# Nanobody substitutions against an IS200/IS605 family transposase

The target is an IS200/IS605 family transposase from Chloroflexota, possibly a single domain of the full protein.

Target sequence: MPFWRNYYHIVWATKNREPFITPTIEPRLFAYIVRKSAELGAYVYAIDGWTEHTHAVAAIPPHVAVSHWVKTIKGASSHDLNQQGLPSHFAWQRGYGVLTLGQR

Starting nanobody (VHH, 122 residues): EVQLQASGGGFVQPGGSLRLSCAASGATFSNSLIGWFRQAPGKEREFVSAILTGKKEQHYYADSVKGRFTISRDNSKNTVYLQMNSLRAEDTATYYCAWKQRSSSGIIYRYWGQGTQVTVSS

Backbone model:
């Protein structure tokens, strides 16, 4: 019996597409996003990106709005990086892209 | 078909040196982040060092290796090197060459080489 079967492809960028996501930062950032997603009851199937943006493929439960997931992930991850001084002015650009994917 | 061949691992005493090589075939290092991760038994894979190619090449190091390891490349041989000096027991791991490439359309490709074992023991 299906509960919820949709996956989302979500994309968001660093502020002004600054190349903040260096290889020293990327593993921490991605691990943090995965852990924070799990706290919201979501599951991240894939996460990757470049120095100026991040992609995620995630299953987000119906009681969690995608917009809430994005706001929480962006807010918490930027706070975590700034607390570590990585870099001292890490910020995300306002907004995100989302595409609903069919079940595979 | 892209392939990464890592070599240069071995046994060494603490304080010793090794040089790892990673040769790529099937593509060039344009628009690329190429480097090294390592994994010790029972531990998560961790970032070691990388080169970001571009107009101004940038080099990155994990804090645990900074000052002891040097990453470099030879474009004519399509090869990345990791010079590992002042080796410590905690550097013991399987070292993996890793390559992330961004296509002109923005698609990101990831490639991993086979590991090469580095063992630092007295």
């Amino acid at each position: 019996m299906p509960f919820w079967r949709n996956y989302y492809h979500i994309v968001w960028a660093t502020k002004n597409r600054e190349p903040f996501i260096t290889p020293t930062i990327e593993p921490r950032l991605f691990a943090y996003i995965v852990r924070k997603s799990a706290e919201l009851g979501a599951y991240v199937y894939a996460i990757d990106g470049w120095t100026e943006h991040t992609h995620a493929v995630a299953a987000i439960p119906p009681h969690v709005a995608v917009s809430h997931w994005v706001k929480t992930i962006k807010g918490a991850s930027s706070h975590d990086l700034n607390q570590q001084g990585l870099p001292s002015h890490f910020a995300w650009q306002r907004g995100y892209g989302v595409l609903t994917l069919g079940q595979r | 078909e892209v392939q990464l061949q890592a070599s240069g691992g071995g046994f060494v005493q603490p304080g010793g040196s090794l040089r790892l090589s990673c040769a790529a075939s099937g593509a060039t290092f344009s628009n690329s982040l190429i480097g090294w991760f390592r994994q010790a038994p029972g531990k998560e894979r961790e970032f070691v060092s990388a080169i970001l190619t571009g107009k101004k090449e940038q080099h990155y190091y994990a804090d645990s290796v900074k000052g002891r390891f040097t990453i470099s490349r030879d474009n004519s041989k399509n090869t990345v090197y990791l010079q590992m000096n002042s080796l410590r027991a905690e550097d013991t791991a399987t070292y993996y060459c890793a390559w992330k490439q961004r296509s002109s359309s923005g698609i990101i490709y990831r490639y991993w080489g086979q590991g090469t074992q580095v063992t630092v023991s007295s």

The site combines a loop carrying the target's Thr22, Pro23 and Thr24, a helix carrying Glu26, and strands that include Asp48, Gly49 and Trp50, with Glu52 in an adjoining loop. Numbering is sequential along each chain and follows no antibody scheme. All structures and binding effects described here come from computation, and none has been measured.

At the start, the nanobody's Leu33 (CDR1), Ala50 (CDR2) and framework residues Phe47 and Tyr60 gather around the target's Pro23, while Leu52 (CDR2) rests on Trp50. From CDR3, Lys100, Arg102 and Arg110 pair with acidic target residues, and Ile108 lies against the strand. Every substitution is made in the nanobody, and each round is compared with the parent, the best design up to that point.

## Round 1: Ile108Gln

Ile108Gln weakens predicted binding. In the parent, this CDR3 isoleucine lies against the target's Gly49 and Trp50, whereas glutamine reaches only Trp50. In this setting the polar side chain seems to give up some packing without finding a hydrogen bond in return. The parent stays.

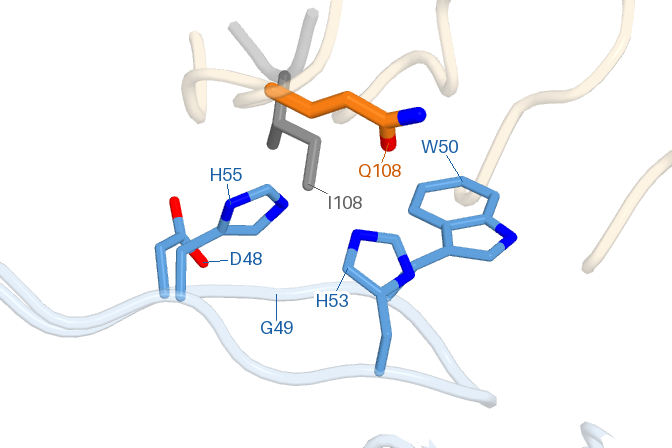
Ile108Gln near the target's Gly49 and Trp50, with the old side chain in gray, the new one in orange and target residues in blue. In every panel, a dashed line is a polar contact in that particular model; the text goes by what most predictions agree on, which may be fewer bonds.

## Round 2: Lys100Tyr

With Lys100Tyr, predicted affinity decreases sharply. The CDR3 lysine forms salt bridges with the target's Glu26 and Asp48, donates a hydrogen bond to the Gly49 backbone and leans on Trp50. The variant has no reliable bound arrangement, plausibly because a neutral ring cannot replace a charged amine on a flexible stalk. Lysine is kept.

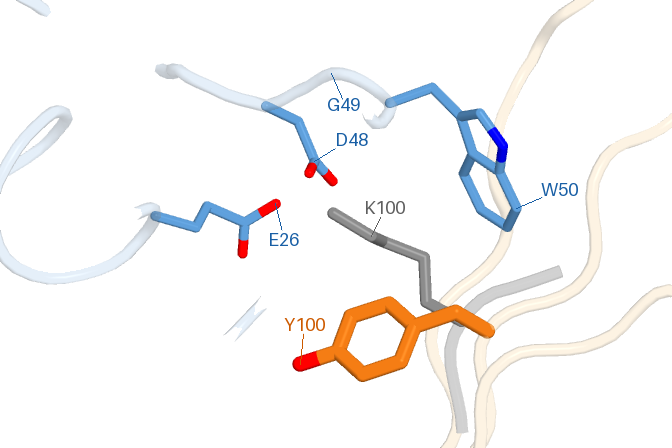
Lys100Tyr overlaid on the parent's pose, with the target's Glu26, Asp48, Gly49 and Trp50.

## Round 3: Leu33Ile

Leu33Ile strengthens predicted binding. The CDR1 side chain trades its contact with the target's Pro23 for one with Trp50. Both residues are hydrophobic and equal in size, so shape is the likely difference, as isoleucine branches closer to the backbone. The Ile33 variant becomes the parent.

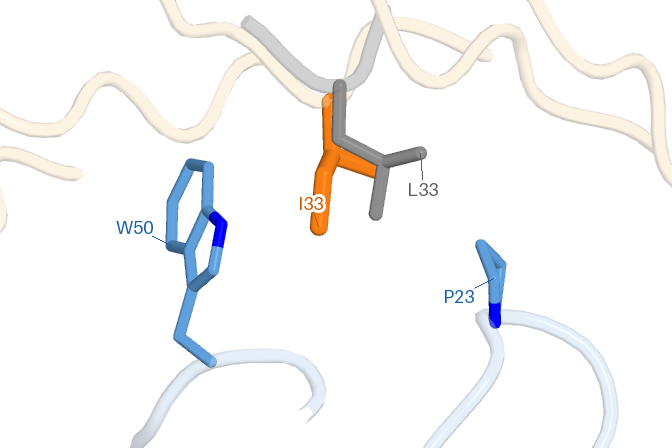
Leu33Ile beside the target's Pro23 and Trp50.

## Round 4: Arg110Gln

Predicted binding is much weaker with Arg110Gln. The parent's CDR3 arginine pairs with the target's Glu26 and Asp48, the same acids that Lys100 engages. Glutamine is shorter and cannot form salt bridges, which may be why the variant cannot be placed on the target with confidence. Arg110 stays.

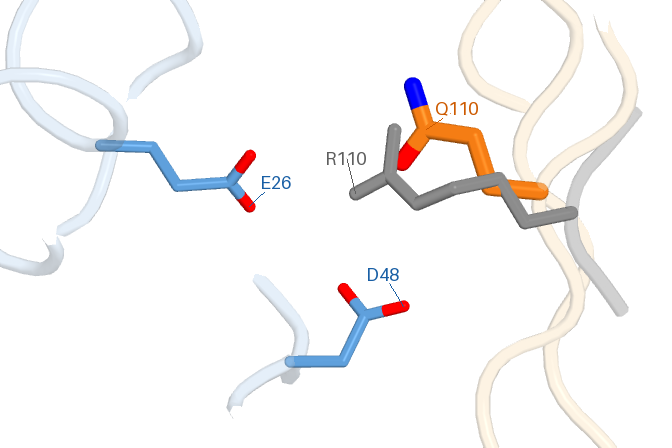
Arg110Gln superimposed on the parent's pose, next to the target's Glu26 and Asp48.

## Round 5: Lys100His

Lys100His brings a large decrease in predicted affinity. No dependable complex emerges. Histidine can donate a hydrogen bond, but it is short and mostly uncharged at neutral pH, so it is probably unable to serve the target's Glu26, Asp48 and Gly49 as lysine does. The parent is unchanged.

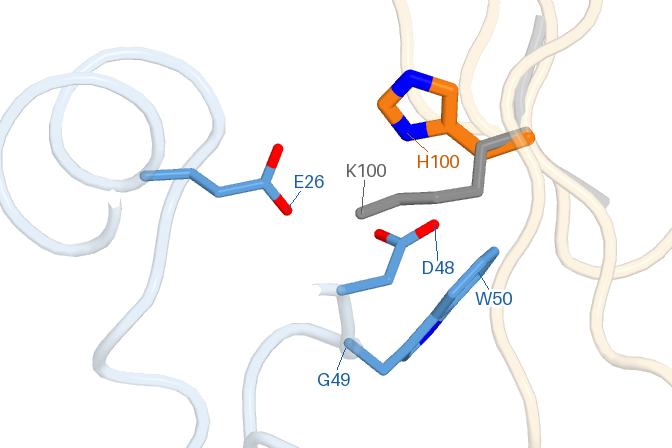
Lys100His placed on the parent's pose, among the target's Glu26, Asp48, Gly49 and Trp50.

## Round 6: Leu52Ala, Lys100Phe and Gln101Ala

Together, Leu52Ala, Lys100Phe and Gln101Ala make predicted binding far weaker. In the parent, Leu52 only grazes the target's Trp50 and Thr51, and Gln101 in CDR3 grazes Trp50. The variant's placement is too uncertain to read new contacts. Loss of the lysine's salt bridges is a likely cause given the earlier rounds, though the alanines may contribute. All three are dropped.

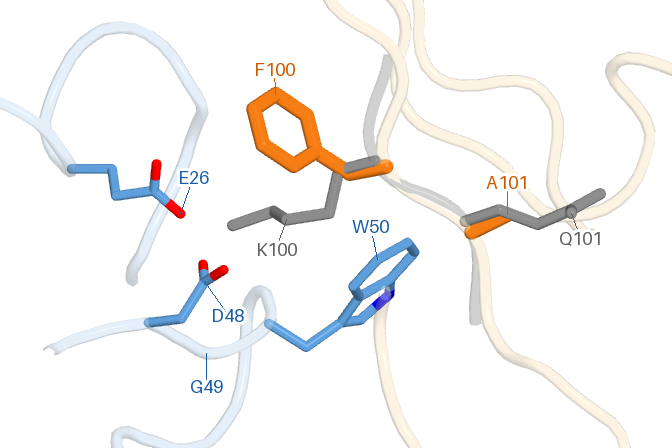
Lys100Phe and Gln101Ala overlaid on the parent's pose, with the target's Glu26, Asp48, Gly49 and Trp50.

## Round 7: Asn31Tyr, Ile33Leu and Arg102Ile

Predicted affinity decreases greatly when Asn31Tyr, Ile33Leu and Arg102Ile are combined. Position 31 in CDR1 skims the target's Trp50 before and after, and the restored Leu33 touches both Pro23 and Trp50. Ile102 still rests on Trp50 and removes a positive charge from beside the target's Arg17, but the salt bridge to Glu52 is gone. Elsewhere, the nanobody's Leu52 settles onto Trp50 and Tyr60 leaves Thr24.

The lost charge pair and the reversal of round 3 could both matter, and their effects cannot be separated. The parent stays.

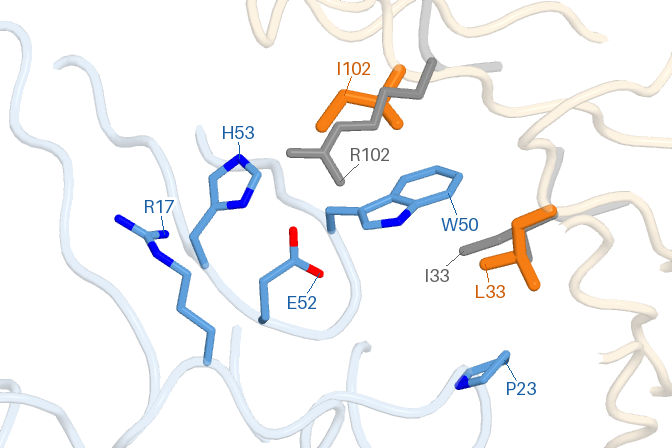
Arg102Ile and Ile33Leu with the target's Arg17, Pro23, Trp50 and Glu52.

## Round 8: Ala50Leu

Ala50Leu leaves predicted binding much weaker. The small CDR2 alanine sits against the target's Pro23, and with leucine there the binding geometry becomes uncertain. The larger side chain probably crowds a spot that a methyl group already fills. Alanine is retained.

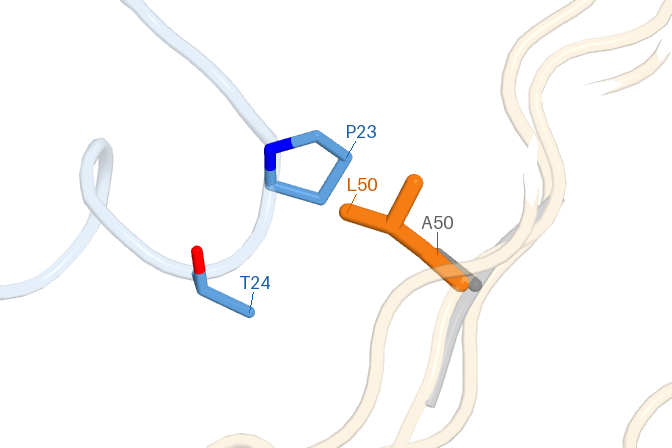
Ala50Leu laid onto the parent's pose, by the target's Pro23 and Thr24.

## Round 9: Arg110Asp

With Arg110Asp, predicted affinity decreases. The salt bridges to the target's Glu26 and Asp48 disappear, and the new carboxylate sits near Asp48, where repulsion is expected. Yet the penalty is smaller than with neutral glutamine, a difference the contacts do not explain. Both results favor arginine, which remains.

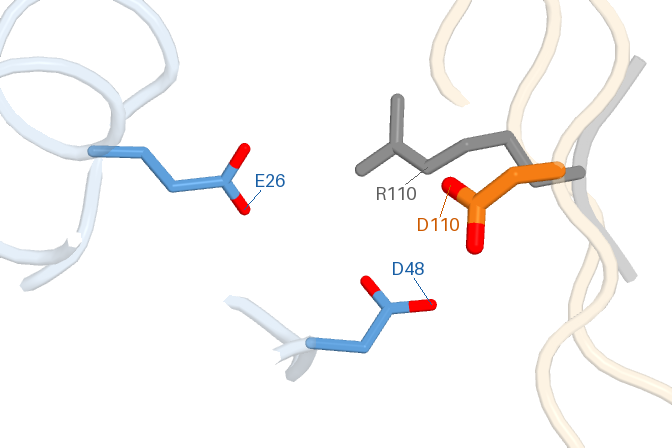
Arg110Asp facing the target's Glu26 and Asp48.

## Round 10: Leu52Gln and Ile108Phe

Leu52Gln with Ile108Phe weakens predicted binding considerably. Gln52 loses the leucine's light touch on the target's Trp50 and only brushes Thr51. Phe108 keeps Gly49 and Trp50 and extends to Asp48 and His55, while the nanobody's Tyr60 loses Thr24. Broader contact is thus no guarantee of improvement. The ring may shift the fit, but the glutamine could also be responsible, and neither is kept.

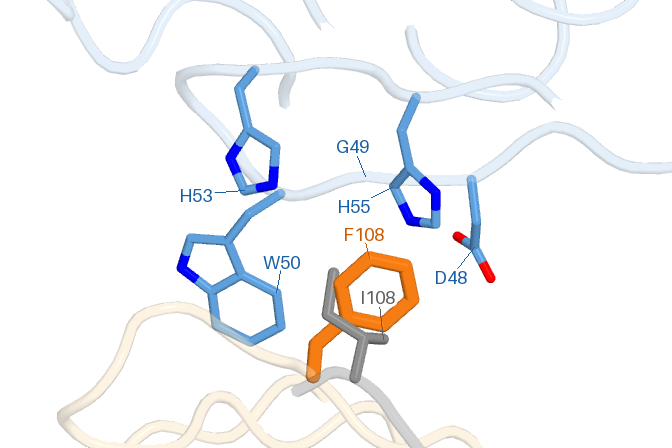
Ile108Phe against the target's Asp48, Gly49, Trp50 and His55.

## Round 11: Lys100Leu

Predicted binding is far weaker with Lys100Leu. Again there is no trustworthy docked structure. Leucine could mimic the hydrocarbon part of lysine against the target's Trp50, but offers nothing to Glu26, Asp48 or the Gly49 backbone. This suggests that the missing amine, more than ring bulk, also underlies the tyrosine and histidine results. Lys100 stays.

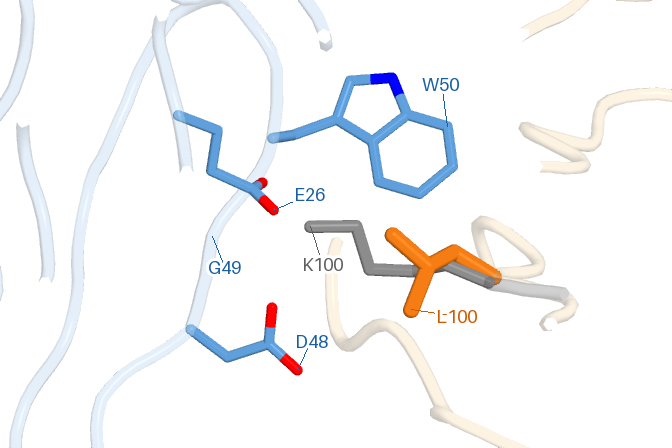
Lys100Leu overlaid on the parent's pose, near the target's Glu26, Asp48, Gly49 and Trp50.

## Round 12: Lys100Arg, Arg102His and Arg110Asn

The combination of Lys100Arg, Arg102His and Arg110Asn decreases predicted affinity steeply. It alters every CDR3 residue that pairs with the target's Glu26, Asp48 or Glu52, and the resulting pose is unreliable. Position 100 stays positive, but the other two largely or wholly lose their charge, so whether arginine alone could stand in for lysine remains open. The parent is retained.

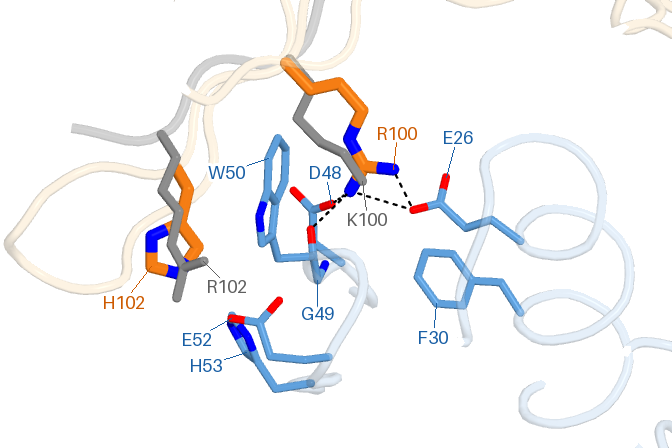
Lys100Arg and Arg102His with the target's Glu26, Asp48, Trp50 and Glu52.

## Round 13: Ala50Ile

Ala50Ile makes predicted binding much weaker. As with leucine, the alanine's contact with the target's Pro23 gives way to an ill-defined complex. Similar results from two differently branched side chains point to a lack of room. Ala50 stays.

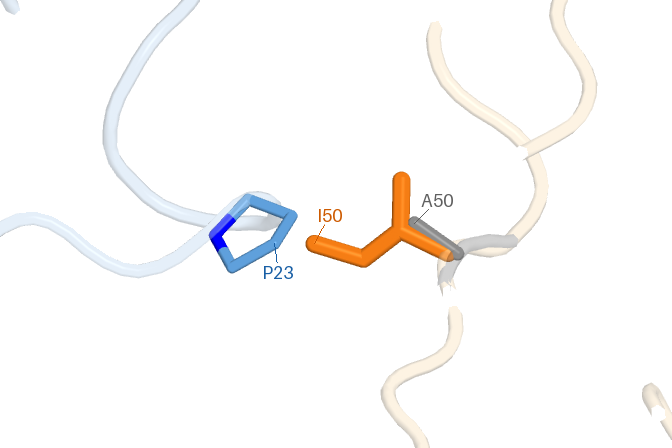
Ala50Ile superimposed on the parent's pose, beside the target's Pro23.

## Round 14: Ile33Gln, Leu52Ile and Ile108Arg

Predicted affinity increases with Ile33Gln, Leu52Ile and Ile108Arg. Gln33 keeps the contact with the target's Trp50, and Ile52 packs against Pro23 where leucine had only skimmed Trp50 and Thr51. Arg108 gives up packing on Gly49 and Trp50, and its backbone hydrogen-bonds to His55.

Neighboring CDR3 residues join in, Ile107 against the target's His55 and Tyr109 against Ala46 and Ile47. Arg110 loses its salt bridge to Asp48 but holds Glu26. A closer fit of CDR3 along the strands may explain the gain, although no single substitution can be credited. All three enter the new parent.

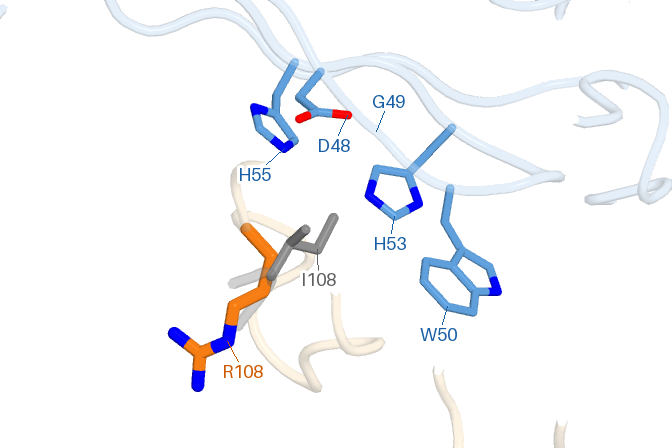
Ile108Arg near the target's Gly49, Trp50 and His55.

## Round 15: Ile107Asp and Arg110His

Ile107Asp and Arg110His together produce far weaker predicted binding. Ile107 rests on the target's His9 and His55, whereas aspartate finds no lasting partner. His110 hydrogen-bonds to Asp48, as the arginine's backbone did, but lacks the salt bridge to Glu26. The nanobody's Arg108 also loses its bond to His55, and Tyr109 leaves Ala46 and Ile47. The whole stretch appears to loosen, through either substitution or both. The parent stands.

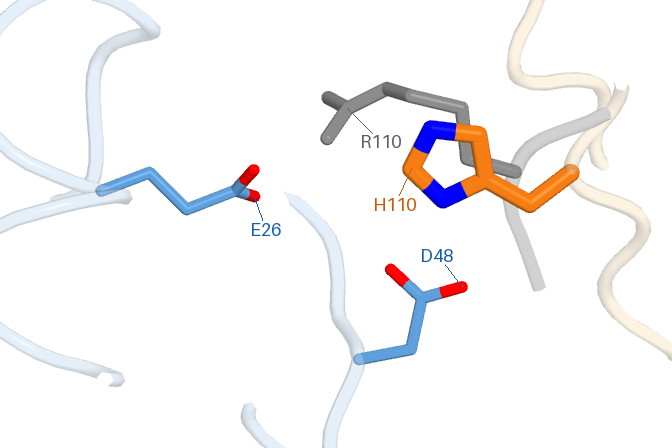
Arg110His next to the target's Glu26 and Asp48.

## Round 16: Gln58Pro and Arg108Gln

Predicted binding is stronger with Gln58Pro and Arg108Gln. Position 58 in CDR2 has no persistent target contact either way. Gln108 keeps the backbone hydrogen bond to the target's His55, adds hydrogen bonds to His53 and the Gly49 backbone, and packs against Trp50. The nanobody's Tyr109 loses Ile47.

The amide's new bonds are a plausible source of the gain, though proline could help indirectly by stiffening CDR2. The same glutamine made no such bonds in round 1, so its value seems to depend on its surroundings. Both substitutions are carried forward.

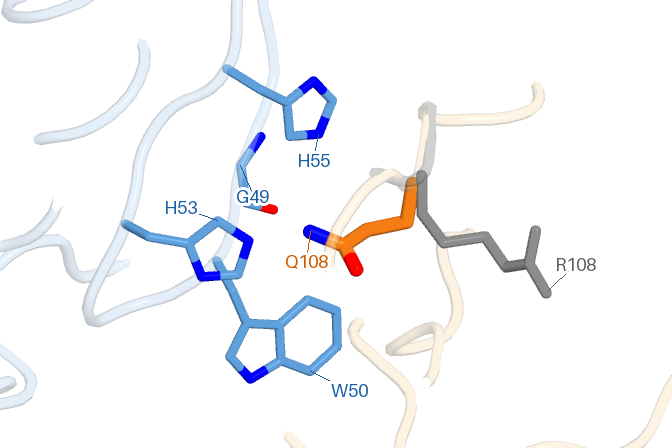
Arg108Gln among the target's Gly49, Trp50, His53 and His55.

## Round 17: Ile107Tyr

Ile107Tyr leaves predicted binding essentially unchanged. Tyrosine keeps the contacts with the target's His9 and His55 and also reaches Val11. Nearby, the backbone of the nanobody's Gly106 bonds to His55, and Gln108 packs against Gly49. The position appears to accept a ring without profiting from the extra contact, and the parent keeps Ile107.

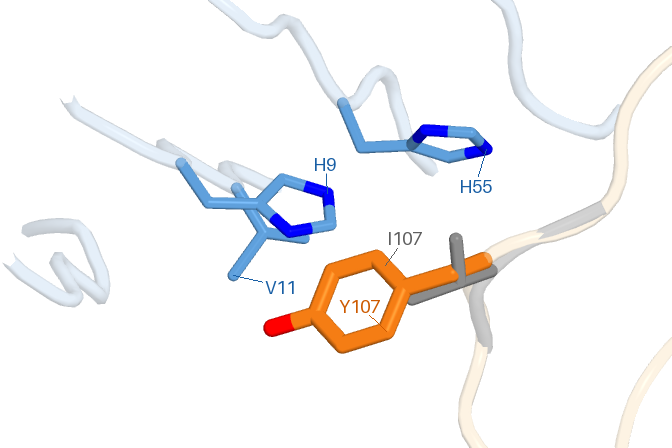
Ile107Tyr against the target's His9, Val11 and His55.

## Round 18: Gln33Leu

With Gln33Leu, predicted affinity decreases by a wide margin. Leucine keeps the target's Trp50 and adds Pro23, while in CDR3, Gln108 gains packing on Gly49 and Arg110 regains its salt bridge to Asp48. However, Ile107 loses His9 and His55, and Gln108 no longer hydrogen-bonds to the Gly49 backbone. Leu33 touches Pro23 in rounds 3 and 7 too, and may hold the nanobody in a less favorable orientation. Gln33 stays.

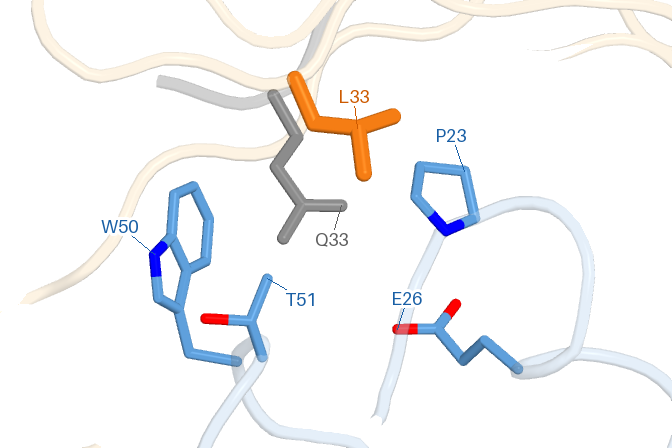
Gln33Leu with the target's Pro23, Glu26, Trp50 and Thr51.

## Round 19: Ser32Ile and Gly106Leu

Ser32Ile with Gly106Leu weakens predicted binding. Position 32 in CDR1 makes only glancing contact with the target's Trp50 in either form. In CDR3, the backbone hydrogen bond of position 106 moves from His53 to His9, which leucine also packs against, and Tyr109 loses Ala46, Asp48 and His55. Glycine may allow a loop shape that seats Tyr109, but an effect of Ile32 cannot be excluded. Neither substitution is kept.

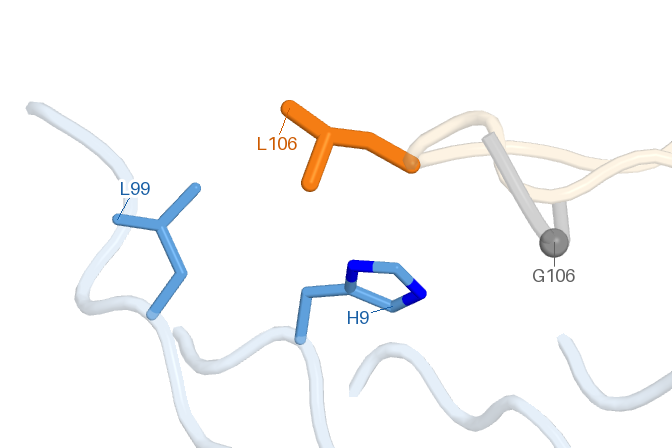
Gly106Leu near the target's His9, with the parent laid onto the variant's pose.

## The final design

The best design overall comes from round 16 and differs from the start by Leu33Gln, Leu52Ile, Gln58Pro and Ile108Gln. Its predicted binding is far stronger than that of the starting nanobody, and its interface is modelled with confidence.

Final sequence: EVQLQASGGGFVQPGGSLRLSCAASGATFSNSQIGWFRQAPGKEREFVSAIITGKKEPHYYADSVKGRFTISRDNSKNTVYLQMNSLRAEDTATYYCAWKQRSSSGIQYRYWGQGTQVTVSS

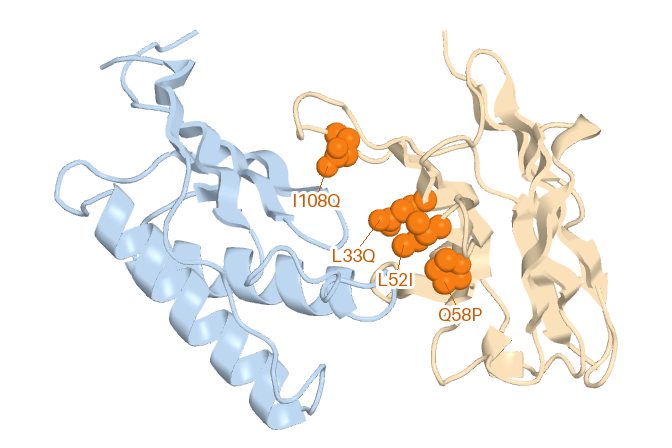
The final complex, with the target in pale blue, the nanobody in pale orange and the side chains that differ from the start as orange spheres.

## What this target wants from a binder

The predictions favor long, positively charged side chains facing the target's Glu26 and Asp48. The nanobody's Lys100 and Arg110 fill this role, and every design replacing either has weaker predicted binding. Arg102 pairs with the target's Glu52 and looks worth keeping, though it is never changed alone.

Around the target's Pro23, the predictions favor a snug surface formed by the nanobody's Phe47, Ala50, Ile52 and Tyr60. Position 50 should stay small, since leucine and isoleucine are both costly. At position 33, glutamine or isoleucine against the target's Trp50 is preferred to leucine.

Along the strands, the favored CDR3 has Gly106 bonding through its backbone to the target's His53, isoleucine or tyrosine at 107 over His9 and His55, and Tyr109 against Ala46, Asp48 and His55. Glutamine at 108 suits Gly49, His53 and His55 when the rest of the nanobody positions it to hydrogen-bond. The predictions argue against giving up the charge pairs, crowding Pro23, or gaining local contact at the expense of this CDR3 arrangement.